Reshaping an antibody Fv against a tRNA-binding arm domain

The starting design is an antibody Fv with no confidently predicted position on its target, the valyl-tRNA synthetase tRNA-binding arm domain-containing protein of Phocaeicola vulgatus. All structures and effects here are computed, not measured, with each effect reflecting how a prediction model rates the interface.

Target sequence: MTGYINRQNENLLDNIIDRIEYFKGFISKIEEKLKNDSFINKAPESIIKREKQKLEDSKSQLLLLQEKMRTITNE

Starting design: VH: QVQLQESGPGLVAPSQSLSITCTVSGFSPDGHYDNWVRQPPGKGLEWLGMINDKGKTYYNSALKSRLSISKDNSKSQVFLKMNSLHTDDTARYYCAREDEYNRLYWGQGTTVTVSS VL: DIVLTQSPASLSASVGETVTITCRASGNVFGDVAWYQQKQGKSPQLLVYYANNLMDGVPSRFSGSGSGTQYSLKINSLQPDDFGSYYCQHEFAHYTFGGGTKLEIK

A model of the two together, with the target as the first chain:
């Protein structure tokens, strides 16, 4: 019974792993930008605010994906 | 003010490897990423991968197994290598530098033809 | 991965007309959309970044707009120099271009 589901769980897990790596990379790039003195000192406040909003949302998405992965790997 | 120029082999046989050099000159902002993009004849733009000023790389997942991007900061050069070429890899290959606002500044491109 | 779907694939219009090209993202891109113009035989040239910021030197008849998953490039009072291909692009570590829009003058 459970053996027939393992292949679909492997595909779902691969998709989740890819999504996790995507958000980790995206978060890292935003954090580098927010530490860049040229960007922080020159960019309009509205653009900086958008980058911070993207960072916060991306961290939330990453946590949800990591919890979903734990659920799959514990089953 | 940033200028990029690609230099590649022109014609390459199938199953061989492609190597392209991007030479960057002019003012370069901190925190840049250098991108590789290709365009098959009559088709759209396809992103291949990128490398930041510290050597961290990211690749198009569909092509990742065949791609390698590297750089030599002392020569202001970025390198693209692609293995196991097919005729479908025939395209114009661009390097493009990305600034802190995600703005791409493109080279003129170099055409690579994969044919026996 | 976030996919960009660009429409229309091709468009014919007369000088003086106003045209709109759209770019739909498969997920929220938070305004991180750029628009490029590519003339035949040339490299792409940046028009708009962060959805609605016009590059210096780009005519004000070009404008970008949008939020969330829906973005547009509008060209008012189309000029002969405006024909070519247009690409939307979402920058993130993984780098998606739209399929392109070929703008032809009638």
């Amino acid at each position: 019974m459970t053996g027939y589901i393992n292949r679909q769980n492997e595909n779902l897990l691969d998709n989740i792993i890819d999504r996790i790596e995507y958000f980790k990379g995206f978060i890292s790039k935003i954090e580098e930008k927010l530490k860049n003195d040229s960007f922080i000192n020159k960019a309009p406040e509205s653009i900086i605010k958008r980058e911070k909003q993207k960072l916060e949302d991306s961290k939330s998405q990453l946590l949800l994906l990591q919890e979903k992965m734990r659920t799959i790997t514990n089953e | 003010q940033v200028q990029l120029q690609e230099s590649g082999p022109g014609l390459v046989a199938p199953s061989q490897s492609l190597s392209i050099t991007c030479t960057v000159s002019g003012f370069s902002p901190d925190g840049h990423y250098d991108n590789w993009v290709r365009q098959p004849p009559g088709k759209g733009l396809e992103w291949l991968g990128m490398i930041n000023d510290k050597g961290k790389t990211y690749y198009n997942s569909a092509l990742k197994s065949r791609l390698s991007i590297s750089k030599d900061n002392s020569k202001s050069q970025v390198f693209l290598k692609m293995n196991s070429l097919h005729t479908d890899d025939t395209a114009r290959y661009y390097c493009a530098r990305e600034d802190e606002y995600n703005r791409l500044y493109w080279g003129q491109g170099t055409t690579v033809t994969v044919s026996s | 991965d976030i996919v960009l779907t660009q429409s229309p694939a091709s468009l014919s219009a007369s000088v003086g007309e106003t045209v709109t090209i759209t770019c739909r993202a498969s997920g929220n891109v938070f305004g991180d959309v750029a628009w490029y113009q590519q003339k035949q035989g040339k490299s792409p040239q940046l028009l708009v970044y962060y959805a609605n910021n016009l590059m210096d030197g780009v005519p004000s008849r070009f404008s970008g707009s949008g939020s969330g998953t829906q973005y547009s490039l509008k060209i008012n009072s189309l000029q002969p120099d405006d024909f070519g291909s247009y690409y939307c692009q979402h920058e993130f570590a993984h780098y998606t271009f739209g399929g392109g829009t070929k703008l032809e003058i009638k």

Numbering is sequential along each chain. Binder residues are labelled heavy or light, and all others belong to the target. Each step edits the best design so far, called the reference, and is compared with it.

The first step combines heavy p.Asp53Ser and p.Tyr58Trp in CDR-H2 with light p.Ala93Tyr in CDR-L3. Without a settled pose, the old residues have no assignable contacts. Predicted affinity increases, and this design becomes the reference. Heavy Trp58 lies against target Tyr22 and Gly25, while light Tyr93 touches Phe23 and makes a backbone hydrogen bond to Tyr22. Heavy Ser53 has no stable contact. The larger rings plausibly anchor the Fv on an aromatic stretch of helix, though no edit can be credited alone.

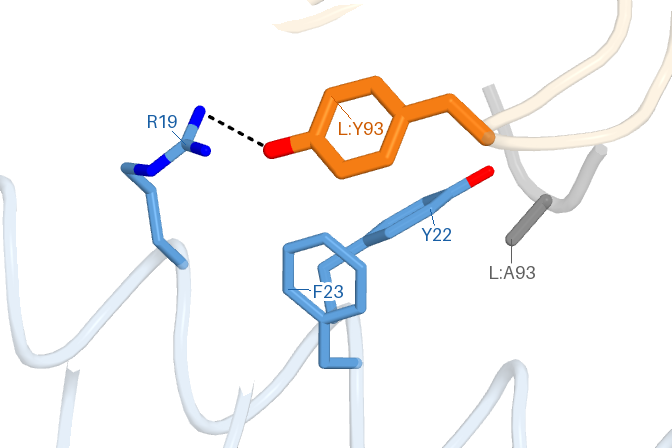
Light p.Ala93Tyr by target Arg19, Tyr22 and Phe23, with the old binder laid onto the new pose, the old side chain gray, the new one orange and target residues blue. These views use one predicted model apiece and draw its polar contacts as dashes; the discussion ignores those that don't recur across predictions.

Next, light p.Tyr49Leu replaces a framework residue that only grazes target Ile47. The variant underperforms in silico and is dropped. Leucine makes no lasting contact, and despite some new packing elsewhere, hydrogen bonds from light Tyr50 to Glu51 and light Tyr93 to Tyr22 disappear. The old ring may help position its neighbors.

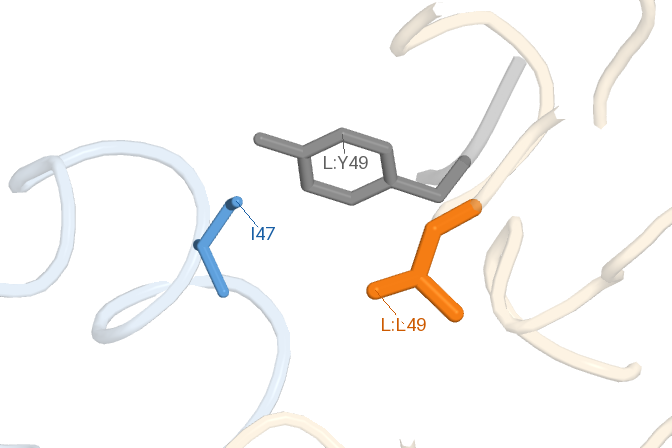
Light p.Tyr49Leu beside target Ile47.

The third step makes heavy p.Met50Ile, light p.Gly31Tyr and light p.Phe92Met. The first two old residues brush target Lys29 and Arg50, respectively, while light Phe92 rests on Phe26, Lys54 and Asp57. The result is inferior by the score, so the reference stays. Heavy Ile50 still only brushes Lys29, and light Tyr31 packs against Arg50. Light Met92 touches Tyr22 and Phe26 but leaves Lys54 and Asp57, suggesting that a flexible chain spans this site less well than a ring.

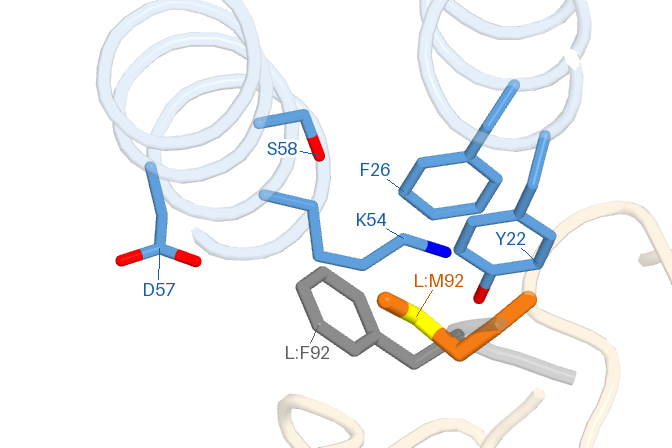
Light p.Phe92Met with target Tyr22, Phe26, Lys54 and Asp57.

In CDR-L1, light p.Phe30Leu accompanies light p.Asp32Glu. The phenylalanine covers target Gln53, Lys54 and Asp57, and the aspartate forms a salt bridge with Lys54 close to the like-charged Glu51. Predicted affinity decreases, and neither edit is kept. Glutamate preserves both charge interactions, but leucine no longer reaches Asp57, so reduced coverage is a possible cause.

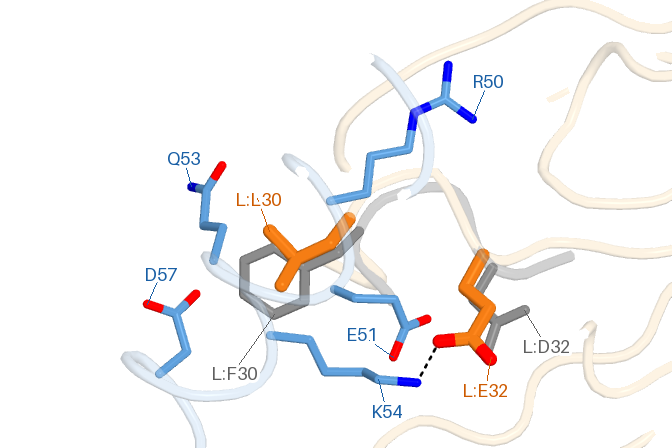
Light p.Phe30Leu and p.Asp32Glu with target Glu51, Gln53, Lys54 and Asp57.

The fifth step brings together heavy p.Met50Tyr, heavy p.Glu98Trp and light p.Ala51Asp. Heavy Glu98, in CDR-H3, forms a salt bridge with target Lys29, while heavy Met50 skims that lysine and light Ala51 skims Arg50. The combination is computed to be strongly unfavorable and is discarded. No reliable pose remains. Removing a charge partner while crowding Lys29 with two large rings could be responsible, but the edits cannot be separated.

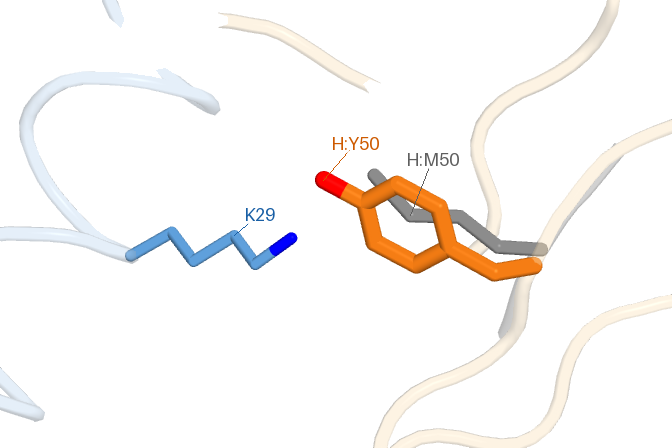
Heavy p.Met50Tyr near target Lys29, with the variant laid onto the earlier pose.

Light p.Tyr93Arg then replaces the residue that touches target Phe23 and bonds through the backbone to Tyr22. Predicted affinity is essentially unchanged, and the reference keeps tyrosine. Arginine retains both contacts, adding packing on Gln61 and a salt bridge with Asp57. The cost of taking a charge out of water may offset these gains.

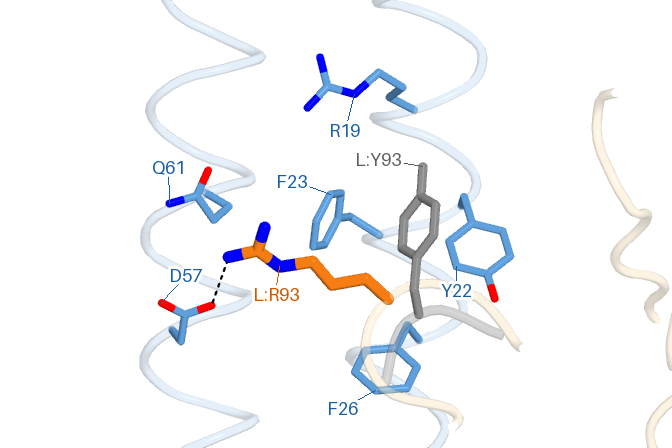
Light p.Tyr93Arg with target Tyr22, Phe23, Asp57 and Gln61.

The seventh step pairs heavy p.Tyr33Glu with heavy p.Trp58Ile. The tyrosine, in CDR-H1, lies along target Lys29 and hydrogen-bonds to Glu32, and the tryptophan covers Tyr22 and Gly25. The pair performs about equally in silico and is not adopted. Heavy Glu33 exchanges the Glu32 bond for a salt bridge with Lys29, and heavy Ile58 retains only Tyr22. Gains and losses may cancel.

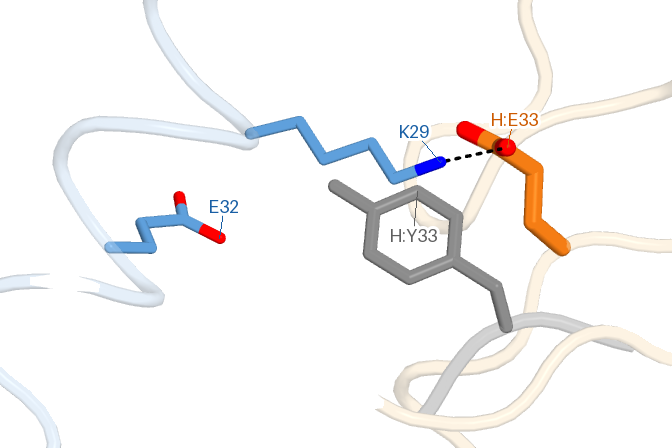
Heavy p.Tyr33Glu with target Lys29 and Glu32.

In CDR-L2, light p.Asn53Tyr alters a residue that scarcely reaches target Ile47. This design is more likely to bind, by the model, and becomes the reference. Tyrosine packs against Pro44 and Ile47 and hydrogen-bonds to Ser46. Its ring apparently suits the nonpolar patch where a target loop meets a helix, with a polar partner close by.

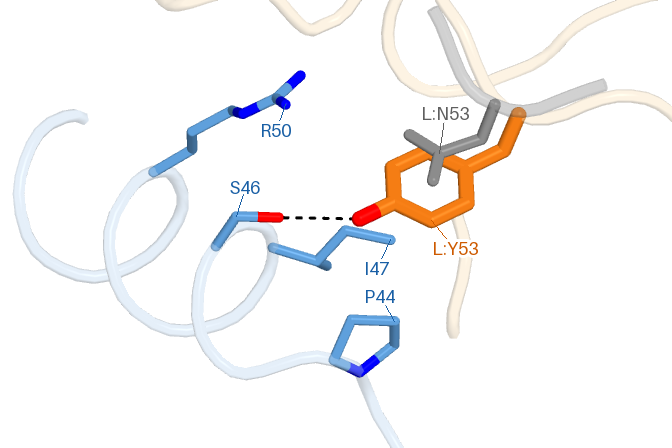
Light p.Asn53Tyr with target Pro44, Ser46 and Ile47.

The ninth step makes heavy p.Tyr33Ile and light p.Tyr93Phe. The heavy tyrosine contacts target Lys29 and Glu32, and the light one Tyr22 and Phe23. Predicted affinity decreases, leaving the reference in place. Heavy Ile33 keeps Lys29 but cannot bond to Glu32. Light Phe93 moves onto Tyr22, Gly25 and Phe26 without the backbone bond, and the salt bridge from heavy Lys64 to Asp18 breaks. The lost polar contacts probably outweigh the new packing.

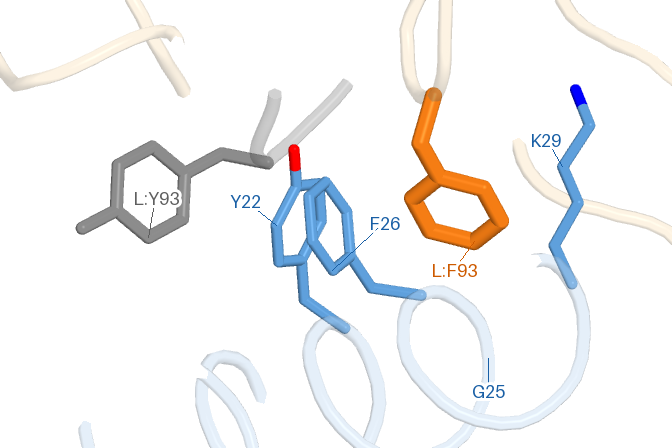
Light p.Tyr93Phe with target Tyr22, Gly25 and Phe26, the old binder laid onto the new pose.

Light p.Tyr50Asp and p.Tyr53Phe follow, both in CDR-L2. Light Tyr50 packs on target Ile47 and Glu51, with a hydrogen bond to Glu51 and a backbone bond to Arg50. Light Tyr53 contacts Pro44, Ser46 and Ile47. The variant is inferior by the score and is set aside. Aspartate puts a negative charge beside Glu51 in place of a hydrogen bond, while phenylalanine keeps its packing but loses the Ser46 bond. Either change could contribute.

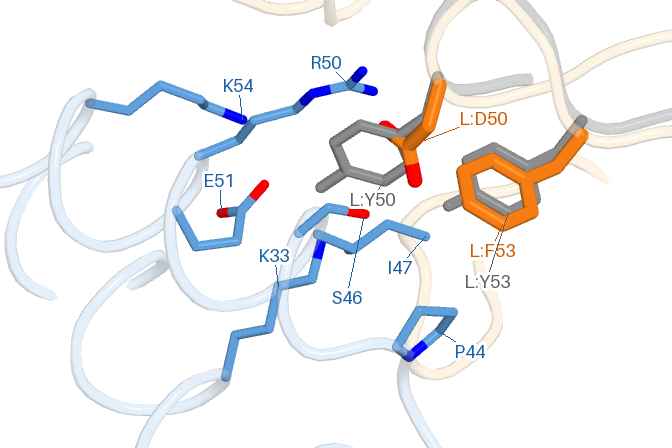
Light p.Tyr50Asp and p.Tyr53Phe with target Pro44, Ser46, Ile47, Arg50 and Glu51.

The eleventh step joins heavy p.Glu100Ser to light p.Phe92Tyr. The glutamate, in CDR-H3, touches target Phe39 and makes a backbone hydrogen bond to Lys33, and the phenylalanine sits on Phe26, Lys54 and Asp57. The pair outperforms the reference in silico and replaces it. Heavy Ser100 keeps only the backbone bond. Light Tyr92 preserves the old packing, extends it to Ser58, and hydrogen-bonds to Asp57 and the Ser58 backbone. The added hydroxyl is a likely contributor, although it is not tested alone.

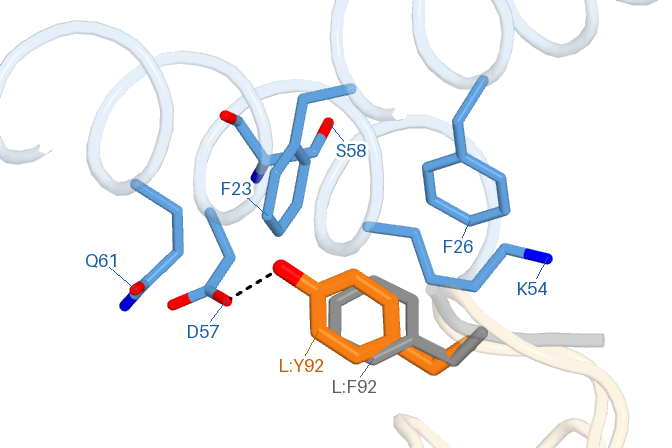
Light p.Phe92Tyr with target Phe26, Lys54, Asp57 and Ser58.

Heavy p.Asp30Lys, at a CDR-H1 position with no persistent contact, next accompanies light p.Tyr92Lys, which replaces the ring contacting target Phe26, Lys54, Asp57 and Ser58. This design is less likely to bind, by the model, and is not retained. Heavy Lys30 merely grazes Asn36, and light Lys92 touches only Phe26. Light Glu91 gains salt bridges with Lys29 and Lys54, which apparently cannot compensate for the lost packing and hydrogen bonds.

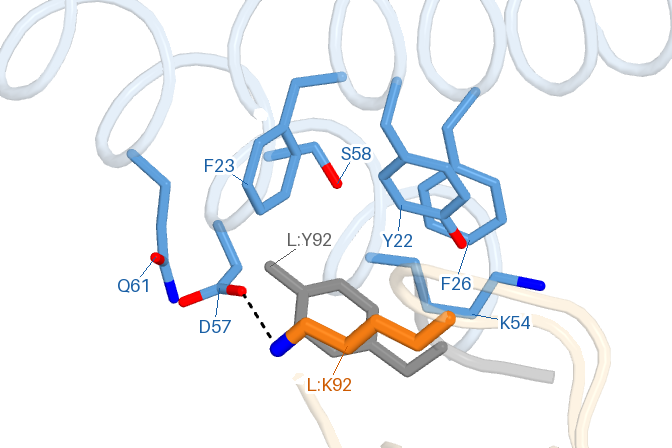
Light p.Tyr92Lys with target Phe26, Lys54, Asp57 and Ser58.

The thirteenth step combines light p.Tyr92Lys with heavy p.Trp58Tyr and light p.Asp32Glu. Light Tyr92 has the same four partners, heavy Trp58 covers target Tyr22 and Gly25, and light Asp32 pairs with Lys54. Predicted affinity decreases sharply, and all three edits are dropped. The pose shifts: light Lys92 touches Phe26 and pairs with Asp57, light Glu32 keeps its salt bridge, and heavy Tyr58 loses Tyr22. Weakening two packing sites together may unseat the Fv.

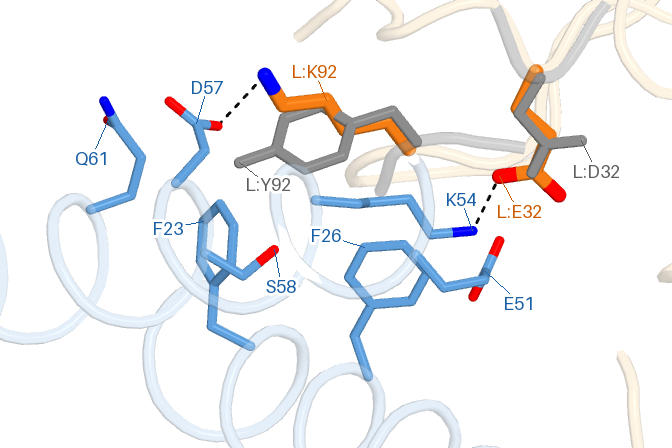
Light p.Tyr92Lys and p.Asp32Glu with target Phe26, Glu51, Lys54 and Asp57.

Light p.Val29Tyr and p.Tyr93Trp enlarge two side chains. The valine, in CDR-L1, hardly touches target Lys54, while the tyrosine packs on Tyr22 and Phe23 and makes the backbone bond to Tyr22. The change is computed to be unfavorable, so the reference holds. In a shifted pose, light Tyr29 takes over the bond to Tyr22, and light Trp93 lies on Tyr22, Gly25 and Lys29. Heavy Trp58 loses both its partners, suggesting that the added bulk displaces existing contacts.

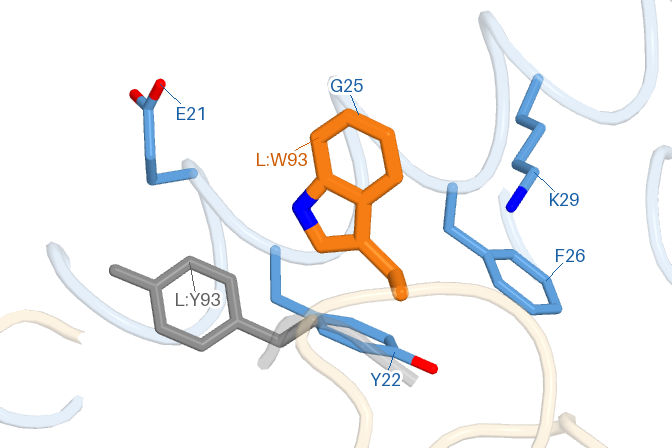
Light p.Tyr93Trp with target Tyr22, Gly25 and Lys29, the old binder laid onto the new pose.

The fifteenth step makes heavy p.Tyr33Gly and p.Tyr101His. The first tyrosine engages target Lys29 and Glu32, and the second, in CDR-H3, rests on Phe39, Ala43 and Ile47. The variant underperforms badly in silico and is discarded. Glycine has no steady contact, histidine loses Ile47, and the pose moves. Shrinking both side chains probably removes support at two separate sites.

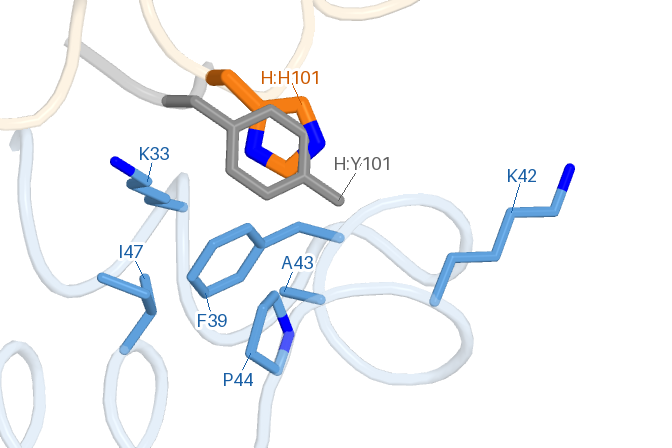
Heavy p.Tyr101His with target Phe39, Ala43 and Ile47.

Heavy p.Tyr33Phe removes only the hydroxyl from the residue that lies along target Lys29 and bonds to Glu32. Predicted affinity decreases, and tyrosine stays. Phenylalanine keeps the packing but loses the hydrogen bond. A polar contact seems to matter here, consistent with the isoleucine and glycine variants and with the tolerated glutamate variant, which makes a salt bridge instead.

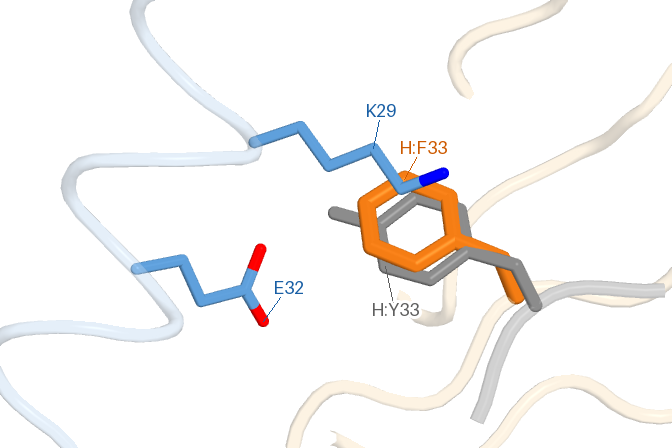
Heavy p.Tyr33Phe with target Lys29 and Glu32.

The best design overall comes from the eleventh step. It carries heavy p.Asp53Ser, p.Tyr58Trp and p.Glu100Ser with light p.Asn53Tyr, p.Phe92Tyr and p.Ala93Tyr. It has a confidently predicted interface and is far superior to the start by the score.

Final design: VH: QVQLQESGPGLVAPSQSLSITCTVSGFSPDGHYDNWVRQPPGKGLEWLGMINSKGKTWYNSALKSRLSISKDNSKSQVFLKMNSLHTDDTARYYCAREDSYNRLYWGQGTTVTVSS VL: DIVLTQSPASLSASVGETVTITCRASGNVFGDVAWYQQKQGKSPQLLVYYANYLMDGVPSRFSGSGSGTQYSLKINSLQPDDFGSYYCQHEYYHYTFGGGTKLEIK

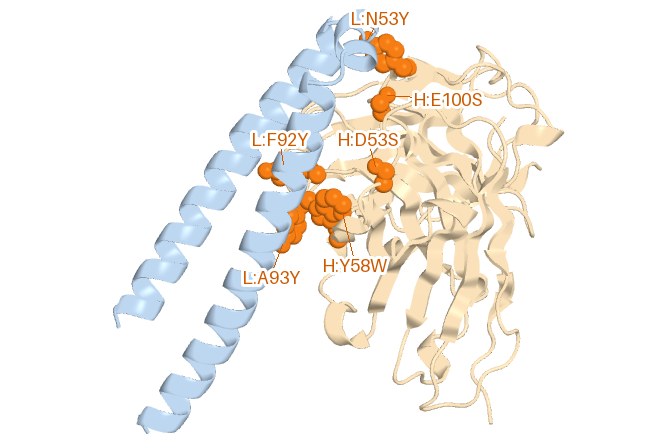
The whole final complex, with the target pale blue, the binder pale orange and side chains that differ from the start as orange spheres.

Against this target, the predictions favor rings that both pack and hydrogen-bond: tyrosine at light 53 by Pro44, Ser46 and Ile47, at light 50 by Glu51, at light 92 between Phe26 and Asp57, and at heavy 33 by Lys29 and Glu32. Heavy Trp58 and light Tyr93 cover the area around Tyr22, though arginine also serves at light 93, and a variant with heavy Ile58 and Glu33 holds level. Heavy Tyr101 and light Phe30 supply further packing, while acidic residues at heavy 98 and light 32 meet Lys29 and Lys54. The predictions disfavor designs that shrink these rings, remove bonding hydroxyls without a replacement contact, put lysine at light 92, bring further negative charge to Glu51, or add bulk where Tyr22 and Lys29 are already engaged.